A binder for this site has to cover a patch of aromatic and aliphatic side chains while also accommodating the charged groups and exposed backbone around it. The target is a DUF3303 domain-containing protein from the Terrabacteria group, and the site spans helices, strands and a loop. All structures and binding effects described here were computed, not measured.

Target sequence: MIVHYMFQIHPDQKERAKDELRRLKTVVQKHGGRNFKYYASTTSGTPNRLFIYEIDKLAHFDTLSTDPDFRAVKLDSLYTDATGTTWAEVPL

Starting binder, 69 residues: SSEILERLRARLRELRREYLRAAARLREVGEEDEEEREDIRDIISSLRFALSFMGSIYKAEEAAAASSS

Computed backbone of the complex, before any changes:
Amino acid sequence: MIVHYMFQIHPDQKERAKDELRRLKTVVQKHGGRNFKYYASTTSGTPNRLFIYEIDKLAHFDTLSTDPDFRAVKLDSLYTDATGTTWAEVPL
Amino acid sequence: SSEILERLRARLRELRREYLRAAARLREVGEEDEEEREDIRDIISSLRFALSFMGSIYKAEEAAAASSS
């Protein structure tokens, strides 16, 4: 399944957000996350940032939440209007 | 499964408790100890992200589970 989190970055926090997302990528991959990608919108719409990654099980979030490295990620002050969800693949 | 959702709910409850403890601690520390206050604010910022991210995922999965029953 795909983990999907969108947010609106504060205009002056772009570089700081990349630093925090590198920390998040590392700990997510430690707990079975794969193919972590970070995107900026190519339009002026909202939200204007997205990260996605792949997981096998929701149990990922159980182990992730107890890791001090996850607890060290400080993204909250850098954005607004955040929304998270997961996606299952529908075979074609 | 509903068991995984219950564990995620329990984790969110623990994170909220930690957040409330950190907020209470910040109110206890005097203005003269700015270094400790800053450390507590860092903890609060991290807990807010964890709650937002985990809370969004739990809410989406809870809604999906309700729709499939």

In the starting model, the binder's first helix lay along the target from L58 to R71, and its second laid F49, F53, M54 and I57 across the hydrophobic patch. Each variant was made from the running best and compared with it; mutated positions always belong to the binder.

The first variant combined D to K at position 42, R to N at position 48 and S to V at position 52, and predicted affinity fell. No reliable complex emerged. The original residues had formed a salt bridge with target K74, touched D76 and hydrogen-bonded to Y5, respectively. Lysine facing lysine may have been repulsive, and valine has no hydroxyl to offer.

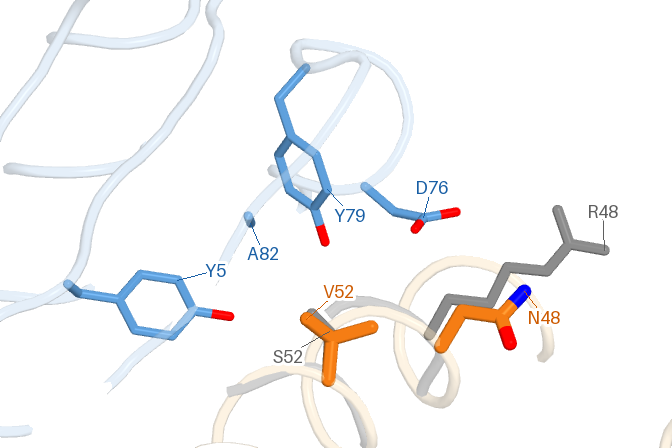
S to V at position 52 and R to N at position 48 with target Y5, D76 and Y79, showing old side chains in gray, new ones in orange and target residues in blue. Only one of the repeated predictions is pictured each time, with dashes for its possible hydrogen bonds; some don't hold up in repeat predictions, and the text doesn't count them.

With I to S at position 4, L to E at position 8 and F to Y at position 53, computed binding went down sharply. The binder could not be placed with confidence. All three original side chains had covered nonpolar surface, including target L58, F61 and V3, so adding polarity probably made burial costly.

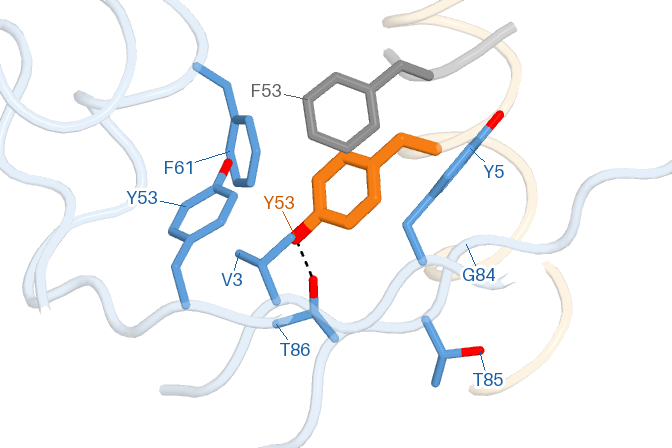
F to Y at position 53, with target V3, Y5, Y53 and F61.

Next came L to F at position 15, R to G at position 48 and S to N at position 52, which were predicted to boost binding. The phenylalanine reached target S65 as well as R71. Glycine largely withdrew from target D76, while the asparagine hydrogen-bonded to it, replacing the serine's bond to Y5. Binder S45 also gained a bond to the backbone of target K74, perhaps because the neighborhood was less crowded. All three mutations were carried forward.

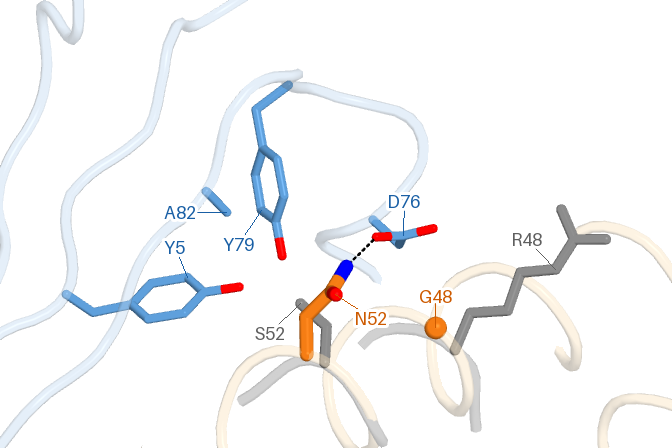
S to N at position 52 and R to G at position 48, with target Y5, D76 and Y79.

A variant with R to M at position 11, S to E at position 45 and L to V at position 47 was predicted to bind much more weakly. Methionine still touched target S65, but valine only grazed R71. Glutamate kept some of the serine's hydrogen bonds to the target's K74 to S77 segment, yet lost the one to K74 and the main-chain pairing with D76, suggesting a poor fit for a longer side chain.

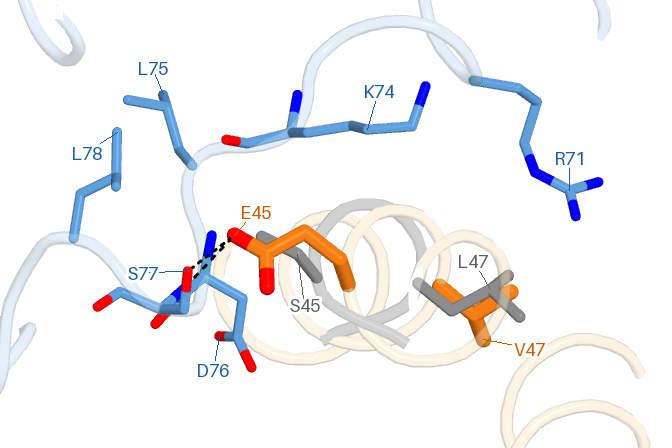
S to E at position 45 and L to V at position 47, with target R71, K74, D76 and S77.

After R to Q at position 11, D to E at position 42 and E to R at position 61, predicted affinity fell. Glutamine preserved the contact with target S65. However, the salt bridge from position 42 to target K74 disappeared despite the conserved charge, as did the hydrogen bond from position 61 to T86; either loss could have mattered.

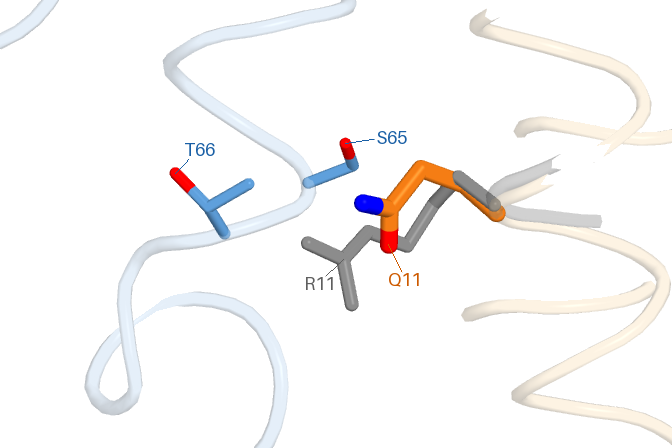
R to Q at position 11, with target S65 and T66.

Combining I to R at position 4 with F to W at positions 49 and 53 was predicted to diminish binding greatly. The model gave no dependable arrangement. Both phenylalanines had been enclosed by target residues, including Y5 and F70, and the larger indoles may not have fitted. Arginine also brought charge to a spot beside target L58 and A59.

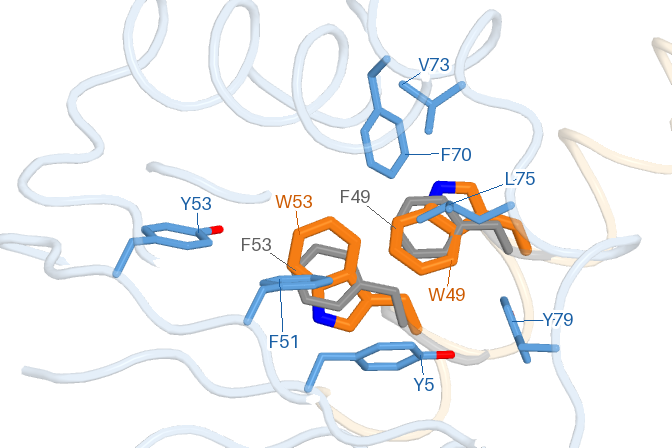
F to W at positions 53 and 49, with target Y5, F51, Y53 and F70.

Computed binding went down steeply with L to Y at position 8, R to K at position 11 and D to R at position 42. The docking was uncertain. Tyrosine may have been too bulky where leucine had met target F61 and D62, and position 42 again presented a positive charge to target K74.

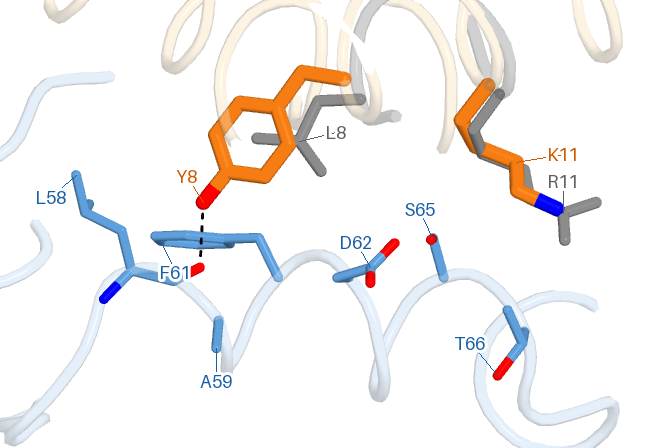
L to Y at position 8 and R to K at position 11, with target F61, D62 and S65.

The variant carrying E to I at position 18, A to V at position 50 and A to Q at position 60 was predicted to bind far more weakly. Its placement was unresolved. Isoleucine could not keep the salt bridge to target R71, and valine may have crowded F70. The alanine at position 60 had only brushed target T85.

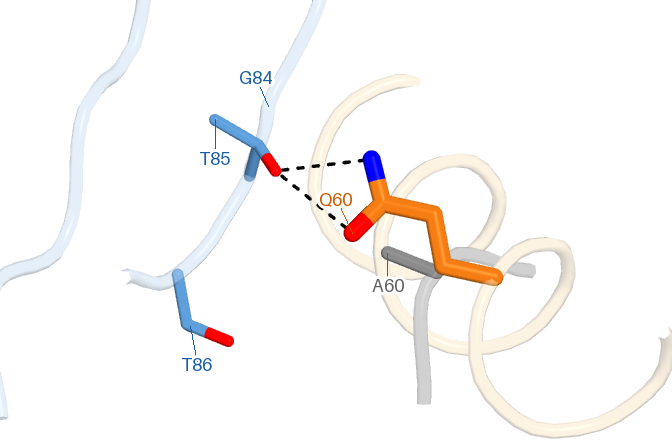
A to Q at position 60, with target G84, T85 and T86.

With E to S at position 18, G to R at position 48 and E to S at position 61, predicted affinity fell. The short serines gave up the salt bridge to target R71 and the hydrogen bond to T86. Arginine gained a salt bridge to target D76, but binder S45 lost backbone bonds to K74 and D76, apparently a poor exchange overall.

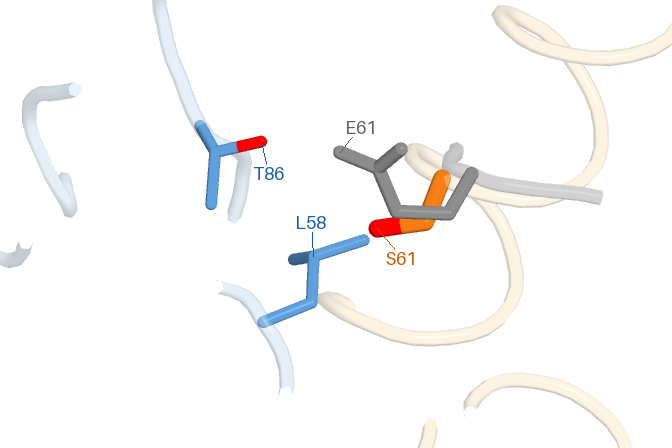
E to S at position 61, with target L58 and T86.

R to H at position 11, made alone, raised predicted affinity. Histidine kept the contact with target S65 and added a hydrogen bond to D62, which the arginine was not making in the running best. The compact ring probably suited that short reach, and the mutation was retained.

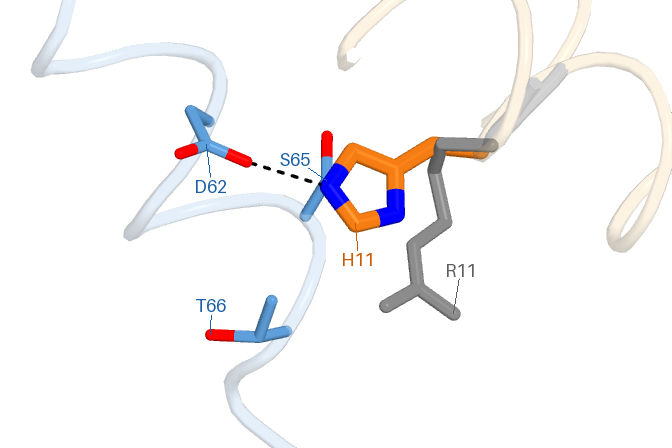
R to H at position 11, with target D62, S65 and T66.

For F to M at position 15, L to P at position 47 and M to K at position 54, computed binding went down a long way. No convincing complex was obtained. Proline could have disrupted the binder's second helix, while lysine put a charge where methionine had nestled against target F61, L64 and F70.

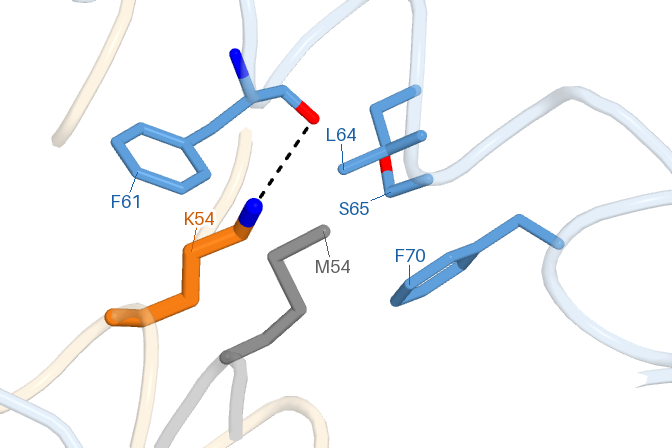
M to K at position 54, with target F61, L64, S65 and F70.

Together, A to I at position 50, F to Y at position 53 and S to T at position 56 were predicted to diminish binding substantially. Isoleucine extended to target R71 and the tyrosine hydrogen-bonded to the target's own Y53. But threonine lost the serine's bond to the target G84 backbone, and binder N52 let go of D76. The added bulk may have unsettled the helix's seating.

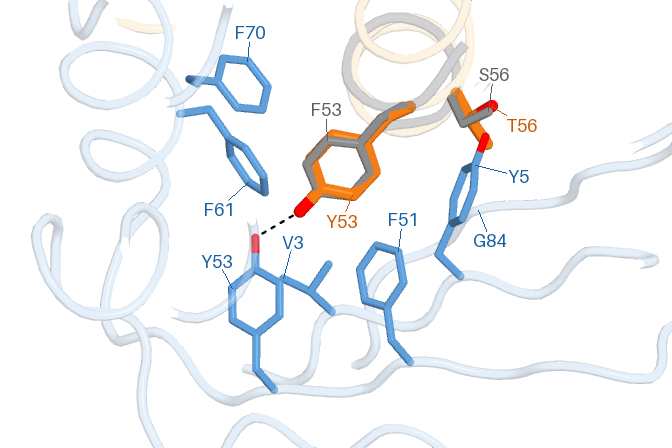
F to Y at position 53 and S to T at position 56, with target Y5, Y53, F70 and G84.

Predicted affinity fell heavily with E to R at position 18, S to T at position 46 and A to G at position 60. Arginine turned the salt bridge with target R71 into a meeting of like charges, a likely penalty. Threonine touched more of the target but lost the bond to the R71 backbone, and glycine left T85 behind.

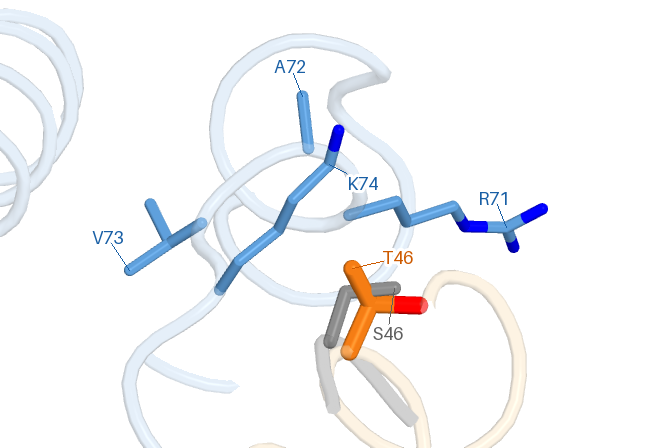
S to T at position 46, with target R71, A72 and K74.

A variant with S to A at position 46, M to I at position 54 and A to Q at position 60 was predicted to bind more tightly. Alanine rested against target A72 and K74 without the serine's hydrogen bond, and isoleucine kept F61 and F70 while releasing L64 and S65. Glutamine added bonds to the side chain and backbone of target T86. That is a plausible gain, although it was not isolated and the same mutation had appeared in a much weaker predicted binder. This became the running best.

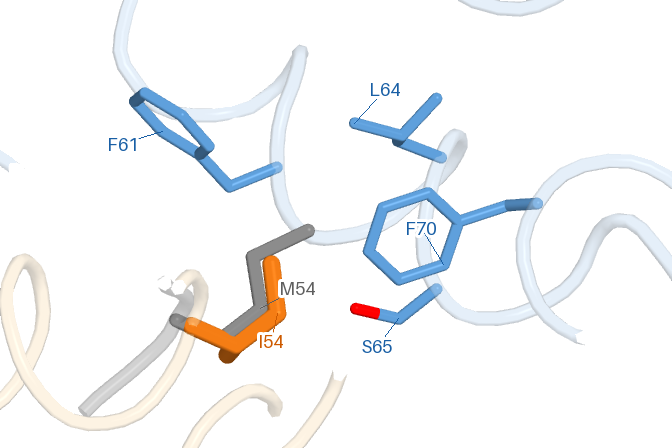
M to I at position 54, with target F61, L64, S65 and F70.

On its own, A to E at position 46 sent computed binding sharply down. Glutamate formed a salt bridge with target K74, but binder S45 lost its hold on that residue and binder E14 lost a salt bridge to R71. The space probably favored a small side chain more than a complementary charge.

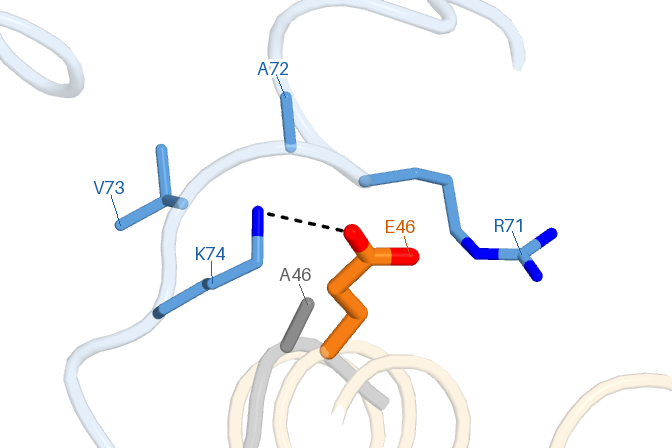
A to E at position 46, with target R71, A72 and K74.

With F to H at position 15, S to A at position 45 and S to L at position 56, the design was predicted to bind much more weakly. Histidine scarcely reached target S65 and R71. Alanine lost all the serine's hydrogen bonds to target K74, D76 and S77, while leucine traded the G84 backbone bond for contacts with Y5 and T83. The extra surface seemingly did not repay the lost bonds.

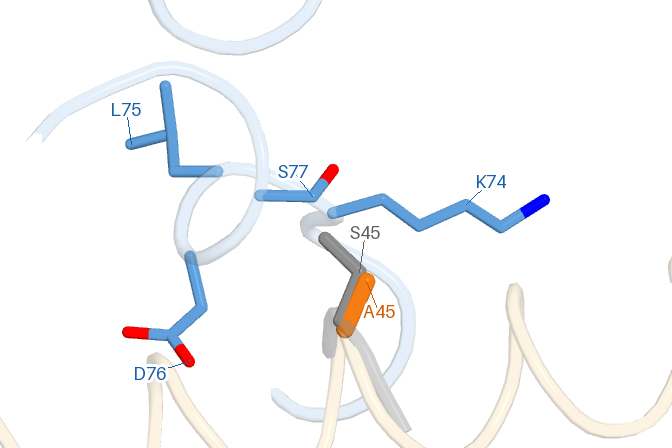
S to A at position 45, with target K74, D76 and S77.

H to R at position 11, G to R at position 48 and Q to A at position 60 were predicted to diminish binding markedly. The arginines formed salt bridges with target D62 and D76. Yet the bonds from position 11 to the D62 backbone and from position 60 to T86 vanished, and binder S45 again lost backbone bonding to D76. Those close polar contacts may have been worth more than the ion pairs.

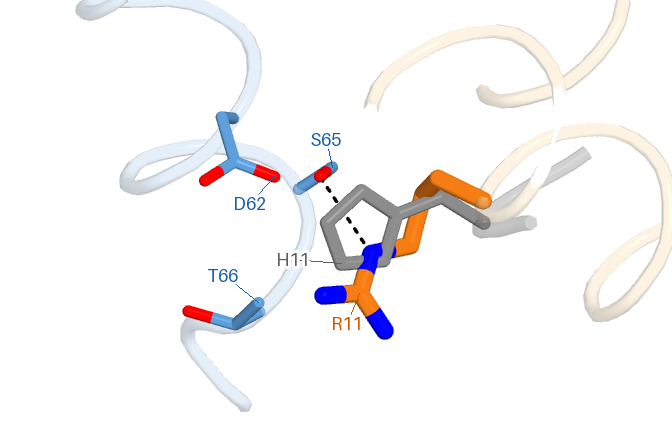
H to R at position 11, with target D62, S65 and T66.

With D to R at position 42, F to L at position 49 and E to R at position 61, predicted affinity fell steeply. The binder had no well-defined placement. Leucine may have underfilled the pocket lined by target Y5, L24, F70, V73 and L75, while the arginines reversed the charges beside K74 and L58.

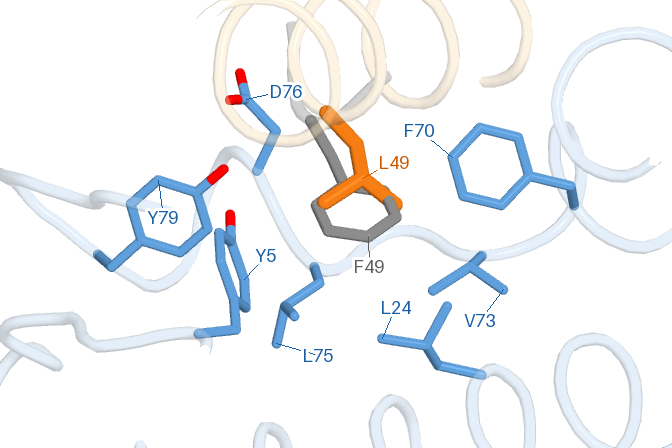
F to L at position 49, with target Y5, L24, F70 and L75.

The best design overall carried H11, F15, A46, G48, N52, I54 and Q60 as its mutations. It had a confidently modelled interface and was predicted to bind far more tightly than the start.

Final binder: SSEILERLRAHLREFRREYLRAAARLREVGEEDEEEREDIRDIISALGFALNFIGSIYKQEEAAAASSS

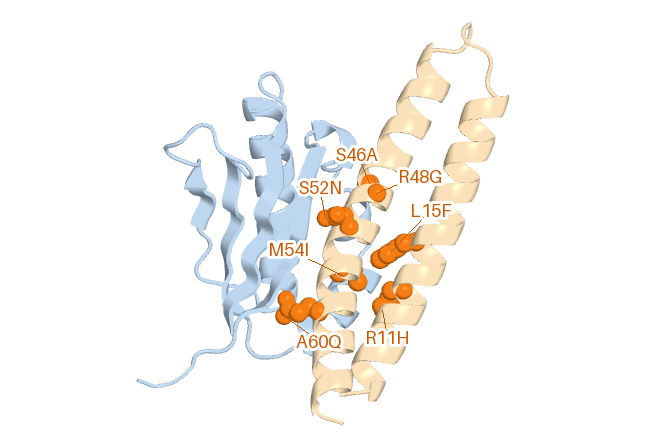
The final complex, with the target in pale blue, the binder in pale orange and side chains that differ from the start as orange spheres.

For this target, the predictions favor a closely fitted hydrophobic core: binder F49 and F53 against target Y5 and F70, supported by A50, I54 and I57, with I4 and L8 covering target L58 and F61. Around it they favor hydrogen bonds that reach the target backbone, from binder H11 to D62, S45 to K74, D76 and S77, S56 to G84, and Q60 to T86. Position 15 appears to suit phenylalanine, positions 46 and 48 small residues, and positions 14, 18 and 42 acidic ones near target R71 and K74.

They disfavor resizing the core phenylalanines, burying polar groups, placing positive charges opposite target R71 or K74, and adding salt bridges that disturb binder S45. Most of these preferences are inferred from grouped mutations; only histidine over arginine at position 11 and alanine over glutamate at position 46 were tested alone.